# Tuning a minibinder against a receptor serine/threonine kinase

Our starting design is a 64-residue minibinder that lays two helices against its target, a eumetazoan receptor protein serine/threonine kinase.

Target: MAPEVLDNALDCRNFAAFKMADMYSFGLVLWEITRRCISDETGLSEEHQVPYFEMLPVDPSFEEVKEVVLTENRRPLVPSRWYKDKPLQTMAKLMTGCWVSHPAARLKALRVQKTLNKLKKAMEFTDKQHKLPRFSAKPRYSV

Starting design: SKKKMIKELEKMFEKLQKEMEILMEKLEKAKNGSKRERIDTKLENIDVLLDIIEFIMKYQAVNN

A model of the two together, with the target as the first chain:
């Protein structure tokens, strides 16, 4: 739950405000994805955990969440090992940019997609691609 | 192990795919333009996350 939602400061008349709150949640999911990844240097990954597990009890109250996220302005910990691996480093930068406290300063989905495309080009020297089927109601923005 | 990591990422992919399916059903029923735009934004965000998972699985499969 984004800080401005916890603070009851979300302007429901403003569609851009909803998009900015959604990008905070996007950052949390990206953190969850990245925690499952093995780095090349260690062969280790972190155990699966929910965002904020180190700072909040199991089944935290609204006030406990509000204290950590809004009042203390804390975010999930980003392990230093992620910065030693190019793809993990990129994910760390993206999630950090998605969950900044000032909603208007958060990365937008188009920016995230462009950053991913640049990373793919830098790393795509393999002859294989793995694609899973999915639903799409509308085309994604092109670069 | 790499196989375990790929299985965990596939579980996340499937979870996000199921959320996308739920949102697609809501979009089909929504007639309010504002509600439709909010659902479309969530779908676009999930699509980017699925792209990221696919990229990571490919990268890990090659470089291990």
């Amino acid at each position: 739950m984004a800080p401005e939602v916890l603070d009851n400061a979300l302007d429901c008349r403003n569609f851009a405000a909803f998009k900015m709150a959604d990008m905070y949640s996007f950052g949390l999911v990206l953190w969850e994805i990245t925690r499952r990844c093995i780095s090349d240097e260690t062969g280790l990954s972190e155990e699966h955990q929910v965002p904020y597990f180190e700072m909040l009890p199991v089944d935290p109250s609204f006030e406990e969440v509000k204290e950590v996220v809004l009042t203390e302005n804390r975010r999930p910990l980003v392990p230093s090992r992620w910065y030693k691996d190019k793809p993990l480093q990129t994910m760390a930068k993206l999630m950090t940019g998605c969950w900044v406290s000032h909603p208007a300063a958060r990365l937008k989905a188009l920016r995230v997609q462009k950053t991913l495309n640049k990373l793919k080009k830098a790393m795509e020297f393999t002859d294989k691609q793995h694609k899973l089927p999915r639903f799409s109601a509308k085309p994604r923005y092109s670069v | 192990s790499k196989k375990k990591m790929i299985k965990e990422l596939e579980k996340m992919f499937e979870k996000l795919q199921k959320e996308m399916e739920i949102l697609m059903e809501k979009l089909e029923k929504a007639k309010n333009g504002s509600k439709r735009e909010r659902i479309d934004t969530k779908l676009e965000n999930i699509d980017v996350l699925l792209d990221i998972i696919e990229f990571i699985m490919k990268y890990q499969a090659v470089n291990n």

Every structure and binding change here is a computed prediction, not a measurement.

The binder's second helix supplies most of the interface, setting Val48, Leu49, Ile52, Ile53 and Phe55 against a hydrophobic surface that includes target Phe26, Leu30, Ile33 and Leu116. Binder Lys42 forms a salt bridge with target Asp22, and acidic binder residues pair with target Arg134 and Arg140. The first helix touches target Arg36, Ile38 and Phe135.

## Asp40→Tyr

Where does Asp40→Tyr land relative to the starting design? On par in predicted binding, so Asp40 stays.

This second-helix aspartate has no steady partner, whereas tyrosine lies against target loop residues Ala137, Lys138 and Pro139. Binder Asp51 also gains a salt bridge to target Lys131. Extra contacts, then, need not make a better design.

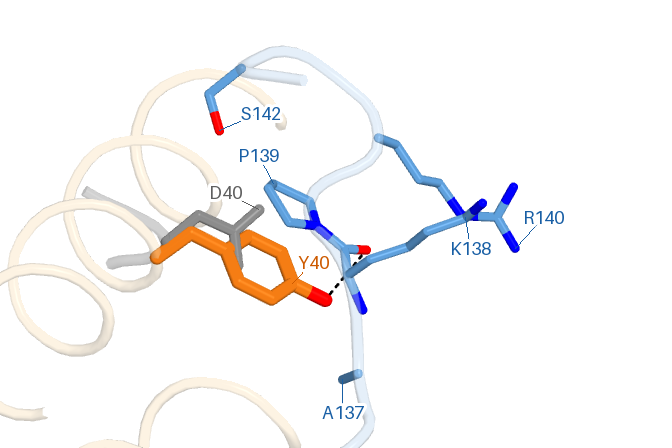
Asp40→Tyr, with the old side chain gray, the new one orange, and target residues including Ala137, Lys138 and Pro139 blue. Only one of the repeated predictions is pictured each time, with dashes for its possible hydrogen bonds; a bond that most other predictions lack is treated as absent in the text.

## Val48→Ile

Would you call Val48→Ile beneficial, detrimental or neutral? Beneficial, by prediction, and it becomes the best design so far.

Midway along the second helix, valine touches target Phe26. Isoleucine keeps that contact and reaches target Ala109 too. Its extra carbon probably fills the hydrophobic space better, although binder Phe55 and Lys58 lose their contacts with target Leu116 and Gln129, respectively.

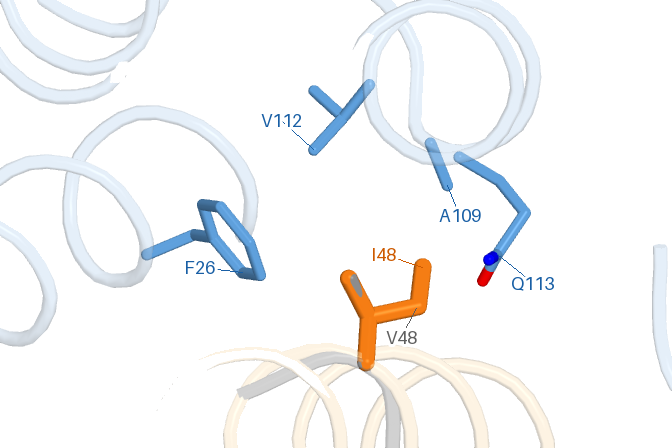
Val48→Ile beside target Phe26, Ala109, Val112 and Gln113.

## Ile48→Thr

A colleague thinks Ile48→Thr weakens binding; do you agree? Predicted binding is comparable, and Ile48 stays.

Threonine keeps target Phe26 but trades the Ala109 contact for a hydrogen bond to target Gln113, which binder Glu44 now bonds to as well. These polar contacts may repay the lost packing.

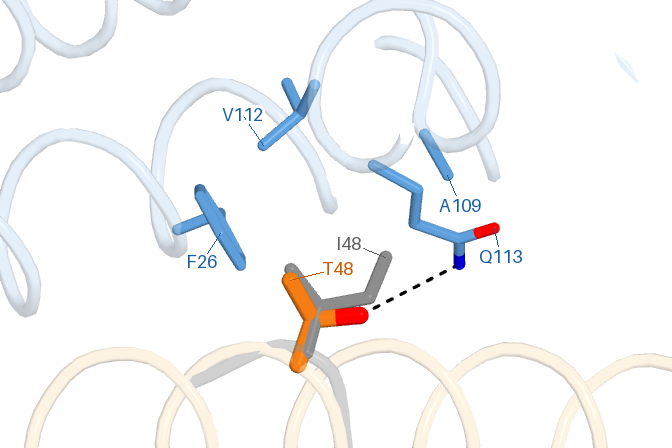
Ile48→Thr with target Phe26, Ala109 and Gln113.

## Glu8→Asp + Arg38→Lys + Lys42→Tyr

Where does Glu8→Asp + Arg38→Lys + Lys42→Tyr stand against the best design so far? Far below it in predicted binding, and the set is dropped.

Binder position 8 still touches target Arg36. On the second helix, however, Lys38 loses arginine's packing against target Phe15 and Phe18, while Tyr42 touches target Met20 instead of pairing with Asp22. The binder shifts, and its Leu49 leaves target Ile33. Any of these losses could contribute.

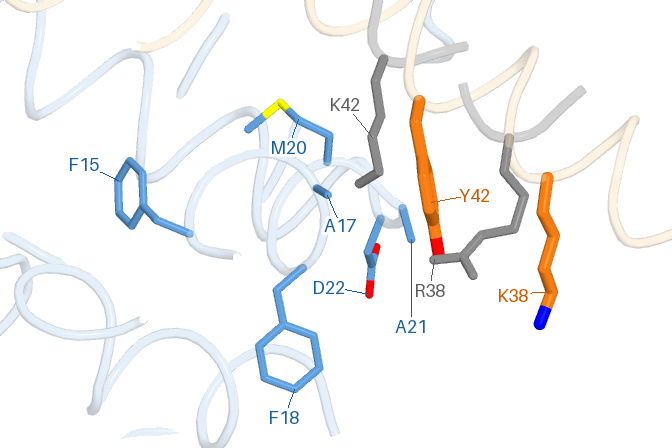
Lys42→Tyr and Arg38→Lys near target Phe15, Phe18, Met20 and Asp22.

## Met24→Phe

Does Met24→Phe help, hurt or do neither? The prediction is neutral, so Met24 remains.

In the best design so far, this first-helix methionine has no lasting target contact. Phenylalanine reaches target Phe135, but that ring belongs to a loop, which may be too mobile to reward the packing.

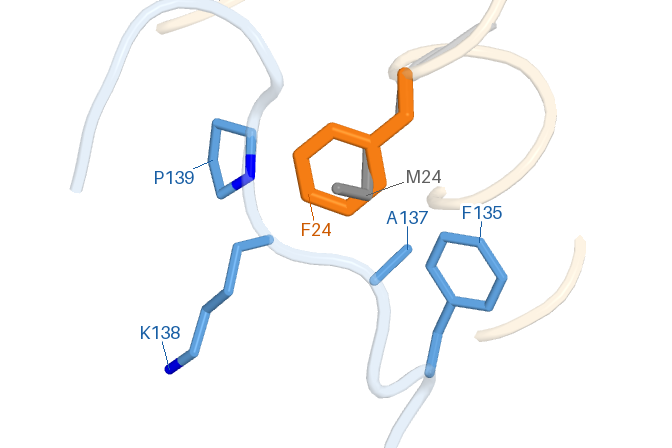
Met24→Phe with target Phe135, Ala137 and Pro139.

## Asp51→Glu

Is it true that Asp51→Glu makes a poorer binder? No, modelled binding is similar, and we keep Asp51.

This second-helix aspartate only grazes target Gln113 and Leu116. Glutamate, one carbon longer, rests against that leucine, and binder Phe55 picks up target Phe125. With the charge unchanged, the added reach seems to matter little.

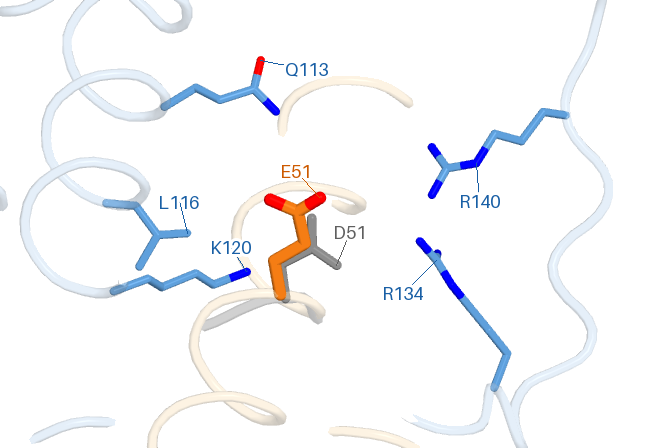
Asp51→Glu among target Gln113, Leu116 and Arg134.

## Lys42→Gly + Asn45→Gln + Val62→Thr

Where would you place Lys42→Gly + Asn45→Gln + Val62→Thr? The prediction puts it below the best design so far, so it is set aside.

All three lie on the second helix. Gly42 cannot form the salt bridge to target Asp22. Gln45 keeps target Phe26 and adds contacts, including hydrogen bonds to the backbone of target Ala21 and Asp22, while position 62 stays unengaged. The binder moves, and its Glu37 and Arg38 leave target Phe15. Losing Lys42 again accompanies a setback, though its role is not isolated.

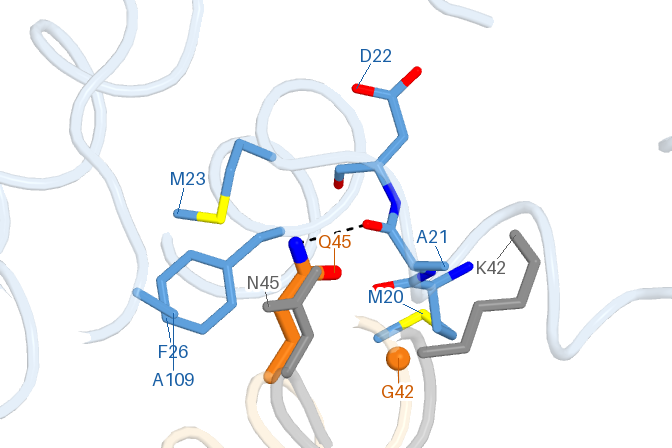
Asn45→Gln and Lys42→Gly beside target Ala21, Asp22 and Phe26.

## Ser1→Leu + Leu50→Tyr + Lys58→Leu

Is Ser1→Leu + Leu50→Tyr + Lys58→Leu beneficial, detrimental or neutral? Strongly detrimental in the prediction, and it is discarded.

Beforehand, the binder's terminal Ser1 merely brushes target Ile38, and second-helix Leu50 and Lys58 have no steady partners. The variant cannot be placed reliably on the target, so the contacts do not explain the loss.

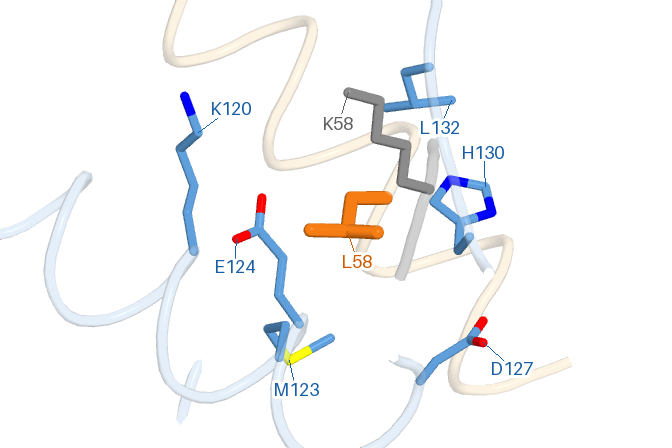
Lys58→Leu with target Met123, Asp127, His130 and Leu132.

## Met5→Ser

Suppose a colleague expects Met5→Ser to bind more poorly; does it? No, it is predicted to bind more strongly, and becomes the best design so far.

Methionine, early in the first helix, lies against target loop residues Cys37 and Ile38. Serine keeps the latter contact and hydrogen-bonds to the backbone of target Arg36. The binder resettles, bringing its Ile48 against target Gln113 and its Phe55 against target Pro87 and Met91. A smaller side chain here may let the other helix seat better.

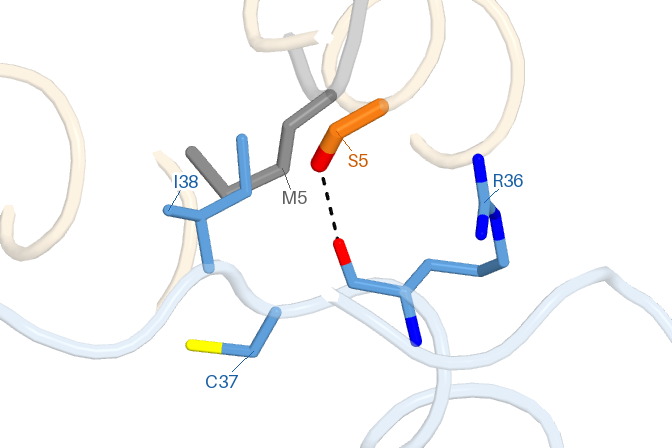
Met5→Ser beside target Arg36, Cys37 and Ile38.

## Phe13→Glu

Where does Phe13→Glu land? Level with the best design so far in predicted binding, so Phe13 stays.

In the current pose, neither side chain at this first-helix position engages the target steadily, which probably explains why so drastic a substitution is tolerated. Binder Asp51 gains contact with target Leu116, without evident benefit.

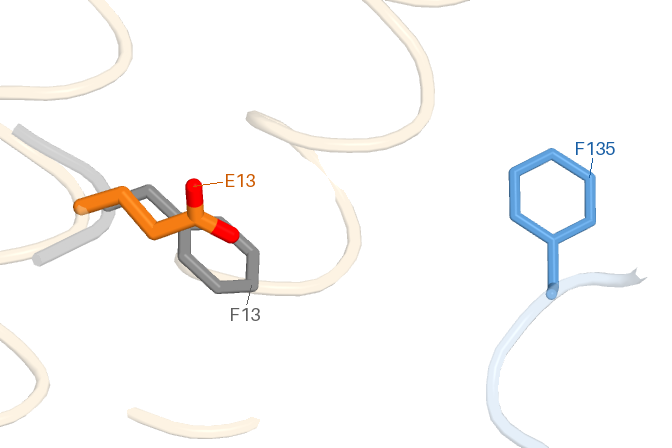
Phe13→Glu with target Phe135.

## Thr41→Trp

Which word fits Thr41→Trp: beneficial, detrimental or neutral? Detrimental to computed binding, and Thr41 is retained.

From the second helix, threonine touches target Lys19. Tryptophan spreads across target Phe15, Phe18, Lys19, Asp22, Met23 and Ala109, but the binder shifts. Its first helix gains loop contacts, while its Ile48 loses target Gln113 and its Gln60 loses target Cys37. The bulky ring may lever the second helix out of a better position.

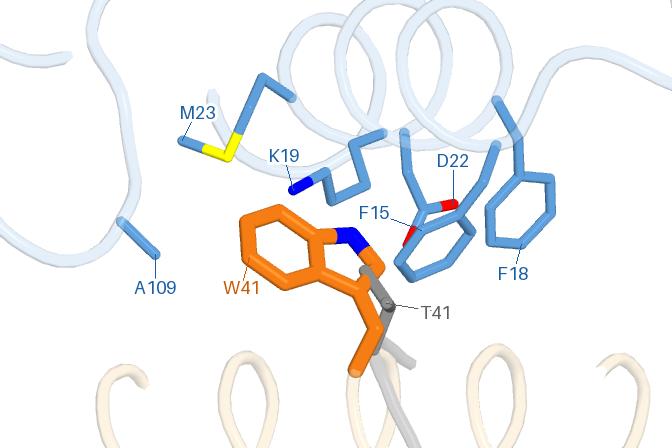
Thr41→Trp among target Phe15, Phe18, Lys19 and Asp22.

## Ser5→Ala + Glu44→Asn + Lys58→Gln

Would you believe a colleague who says Ser5→Ala + Glu44→Asn + Lys58→Gln weakens binding? Predicted binding is comparable, and the set is not carried forward.

Ala5 loses the hydrogen bond but nestles against target Arg36 and Ile38. Binder position 44 only skims the target either way, and Gln58 reaches target Phe125 and His130. As the pose adjusts, binder Glu8 pairs with target Arg36. Smallness may matter more than the hydroxyl at position 5, though the other substitutions could mask a loss.

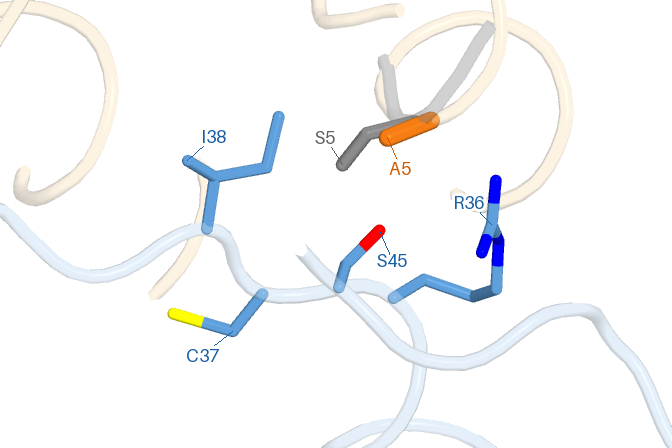
Ser5→Ala near target Arg36, Cys37 and Ile38.

## Ser34→Leu + Lys58→Glu + Gln60→Thr

How does Ser34→Leu + Lys58→Glu + Gln60→Thr rank against the best design so far? Above it in predicted binding, and all three substitutions are carried forward.

Previously idle positions near opposite ends of the second helix now engage: Leu34 meets target Phe15, and Glu58 meets target Leu132. Thr60 gives up target Cys37 but preserves glutamine's packing and backbone hydrogen bond with target Ile38. Binder Glu8 also pairs with target Arg36. Leucine against an aromatic ring is a plausible gain, but we cannot credit one substitution.

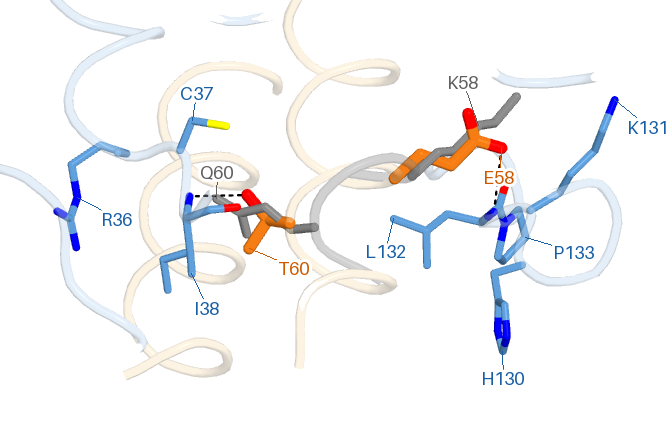
Gln60→Thr and Lys58→Glu with target Cys37, Ile38 and Leu132.

## Leu43→Val + Ile53→Asp + Thr60→Arg

Is Leu43→Val + Ile53→Asp + Thr60→Arg helpful, harmful or neutral? Very harmful to predicted binding, so it is dropped.

Before the change, binder Leu43 touches target Tyr141, Ile53 touches target Ile33, and Thr60 bonds to target Ile38. No dependable bound arrangement emerges afterward. Burying aspartate's charge against a hydrophobic surface is a likely cost, although the shorter valine or bulky arginine could contribute.

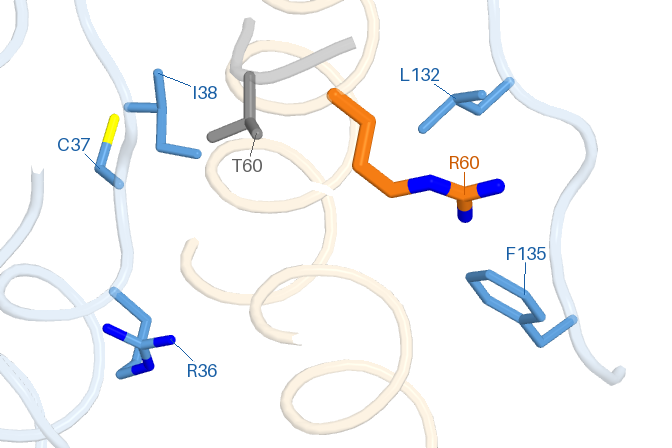
Thr60→Arg, with the variant laid onto the earlier design's pose, near target Arg36, Cys37 and Ile38.

## Thr41→Ser

Does Thr41→Ser loosen binding, as a colleague suspects? No, the computed result is about the same, and Thr41 stays.

Serine touches target Phe15 instead of Lys19. Binder Lys42 gains packing against target Asp22, while binder Leu43 leaves target Tyr141. This site appears to tolerate losing a methyl group better than gaining tryptophan's bulk.

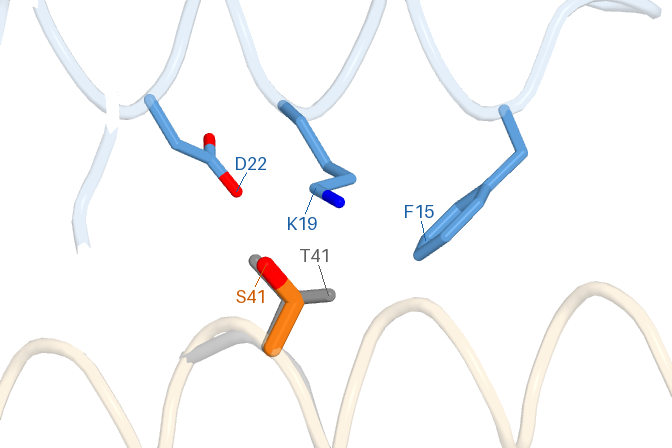
Thr41→Ser beside target Phe15, Lys19 and Asp22.

## Ser5→Arg + Asp40→Glu + Asn45→Ala

Where does Ser5→Arg + Asp40→Glu + Asn45→Ala come out? Far below the best design so far in predicted binding, and none is kept.

Arg5 still touches target Arg36 and Ile38, but exchanges the backbone hydrogen bond for one to target Ser45. Glu40 loses aspartate's hydrogen bond to target Tyr141, and Ala45 scarcely reaches target Phe26, where asparagine rests. Bulk at position 5 and thinner packing at 45 are plausible causes that this trial cannot separate.

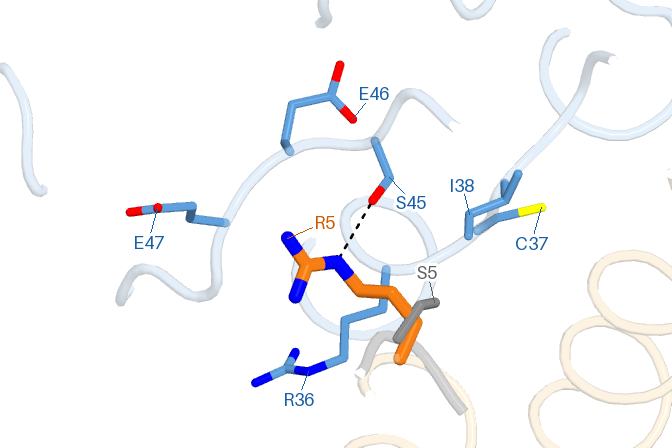
Ser5→Arg with target Arg36, Ile38 and Ser45.

## Glu58→Arg

Would you judge Glu58→Arg beneficial, detrimental or neutral? Neutral by prediction, so Glu58 remains.

Both side chains lie against target Leu132, suggesting that this contact depends on their carbon stems more than their charge. Binder Asp47 loses its salt bridge to target Arg140 at no apparent net cost.

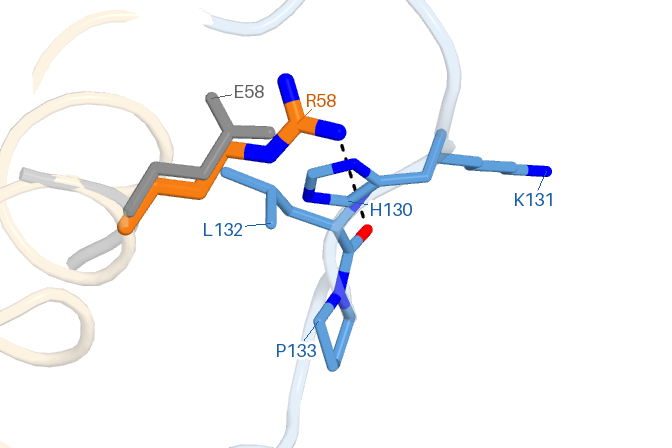
Glu58→Arg beside target His130, Lys131 and Leu132.

## The resulting design

The best design overall carries Met5→Ser + Ser34→Leu + Val48→Ile + Lys58→Glu + Gln60→Thr. It is predicted to bind far better than the starting design, with a confidently modelled interface.

Final design: SKKKSIKELEKMFEKLQKEMEILMEKLEKAKNGLKRERIDTKLENIDILLDIIEFIMEYTAVNN

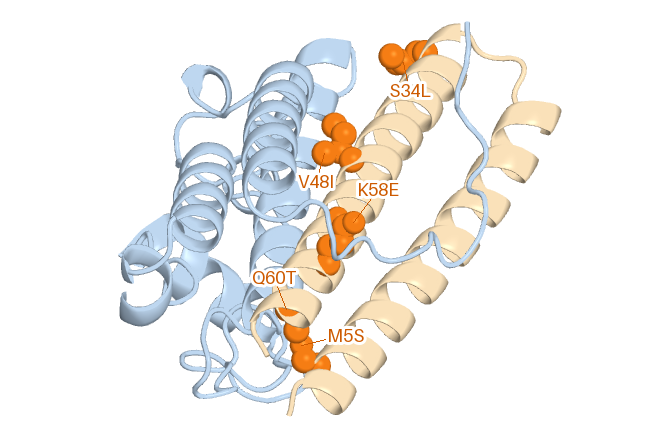
The final complex, with the target pale blue, the binder pale orange, and side chains that differ from the start as orange spheres.

## What does this target want from a binder?

The predictions favor a helix whose hydrophobic face, here Ile48, Leu49, Ile52, Ile53, Phe55 and Ile56, covers the target around Phe26, Ile33, Met91 and Leu116. At binder position 48, isoleucine beats valine, and a hydrogen-bonding threonine does about as well as isoleucine. At position 5, they favor a small side chain such as serine beside target Arg36 and Ile38.

Evidence from combined substitutions is less direct. It supports keeping binder Arg38 against target Phe15 and Phe18, Lys42 paired with target Asp22, and Asn45 against target Phe26. Binder Leu34, Glu58 and Thr60 are favored as a group, with either charge tolerated at 58.

The predictions argue against tryptophan's bulk at binder position 41 and, more tentatively, against a charge at 53 or arginine at 5. Aromatic rings added at 24 or 40 reach the target's loop without predicted benefit, so judge a new contact by how the whole binder sits afterward.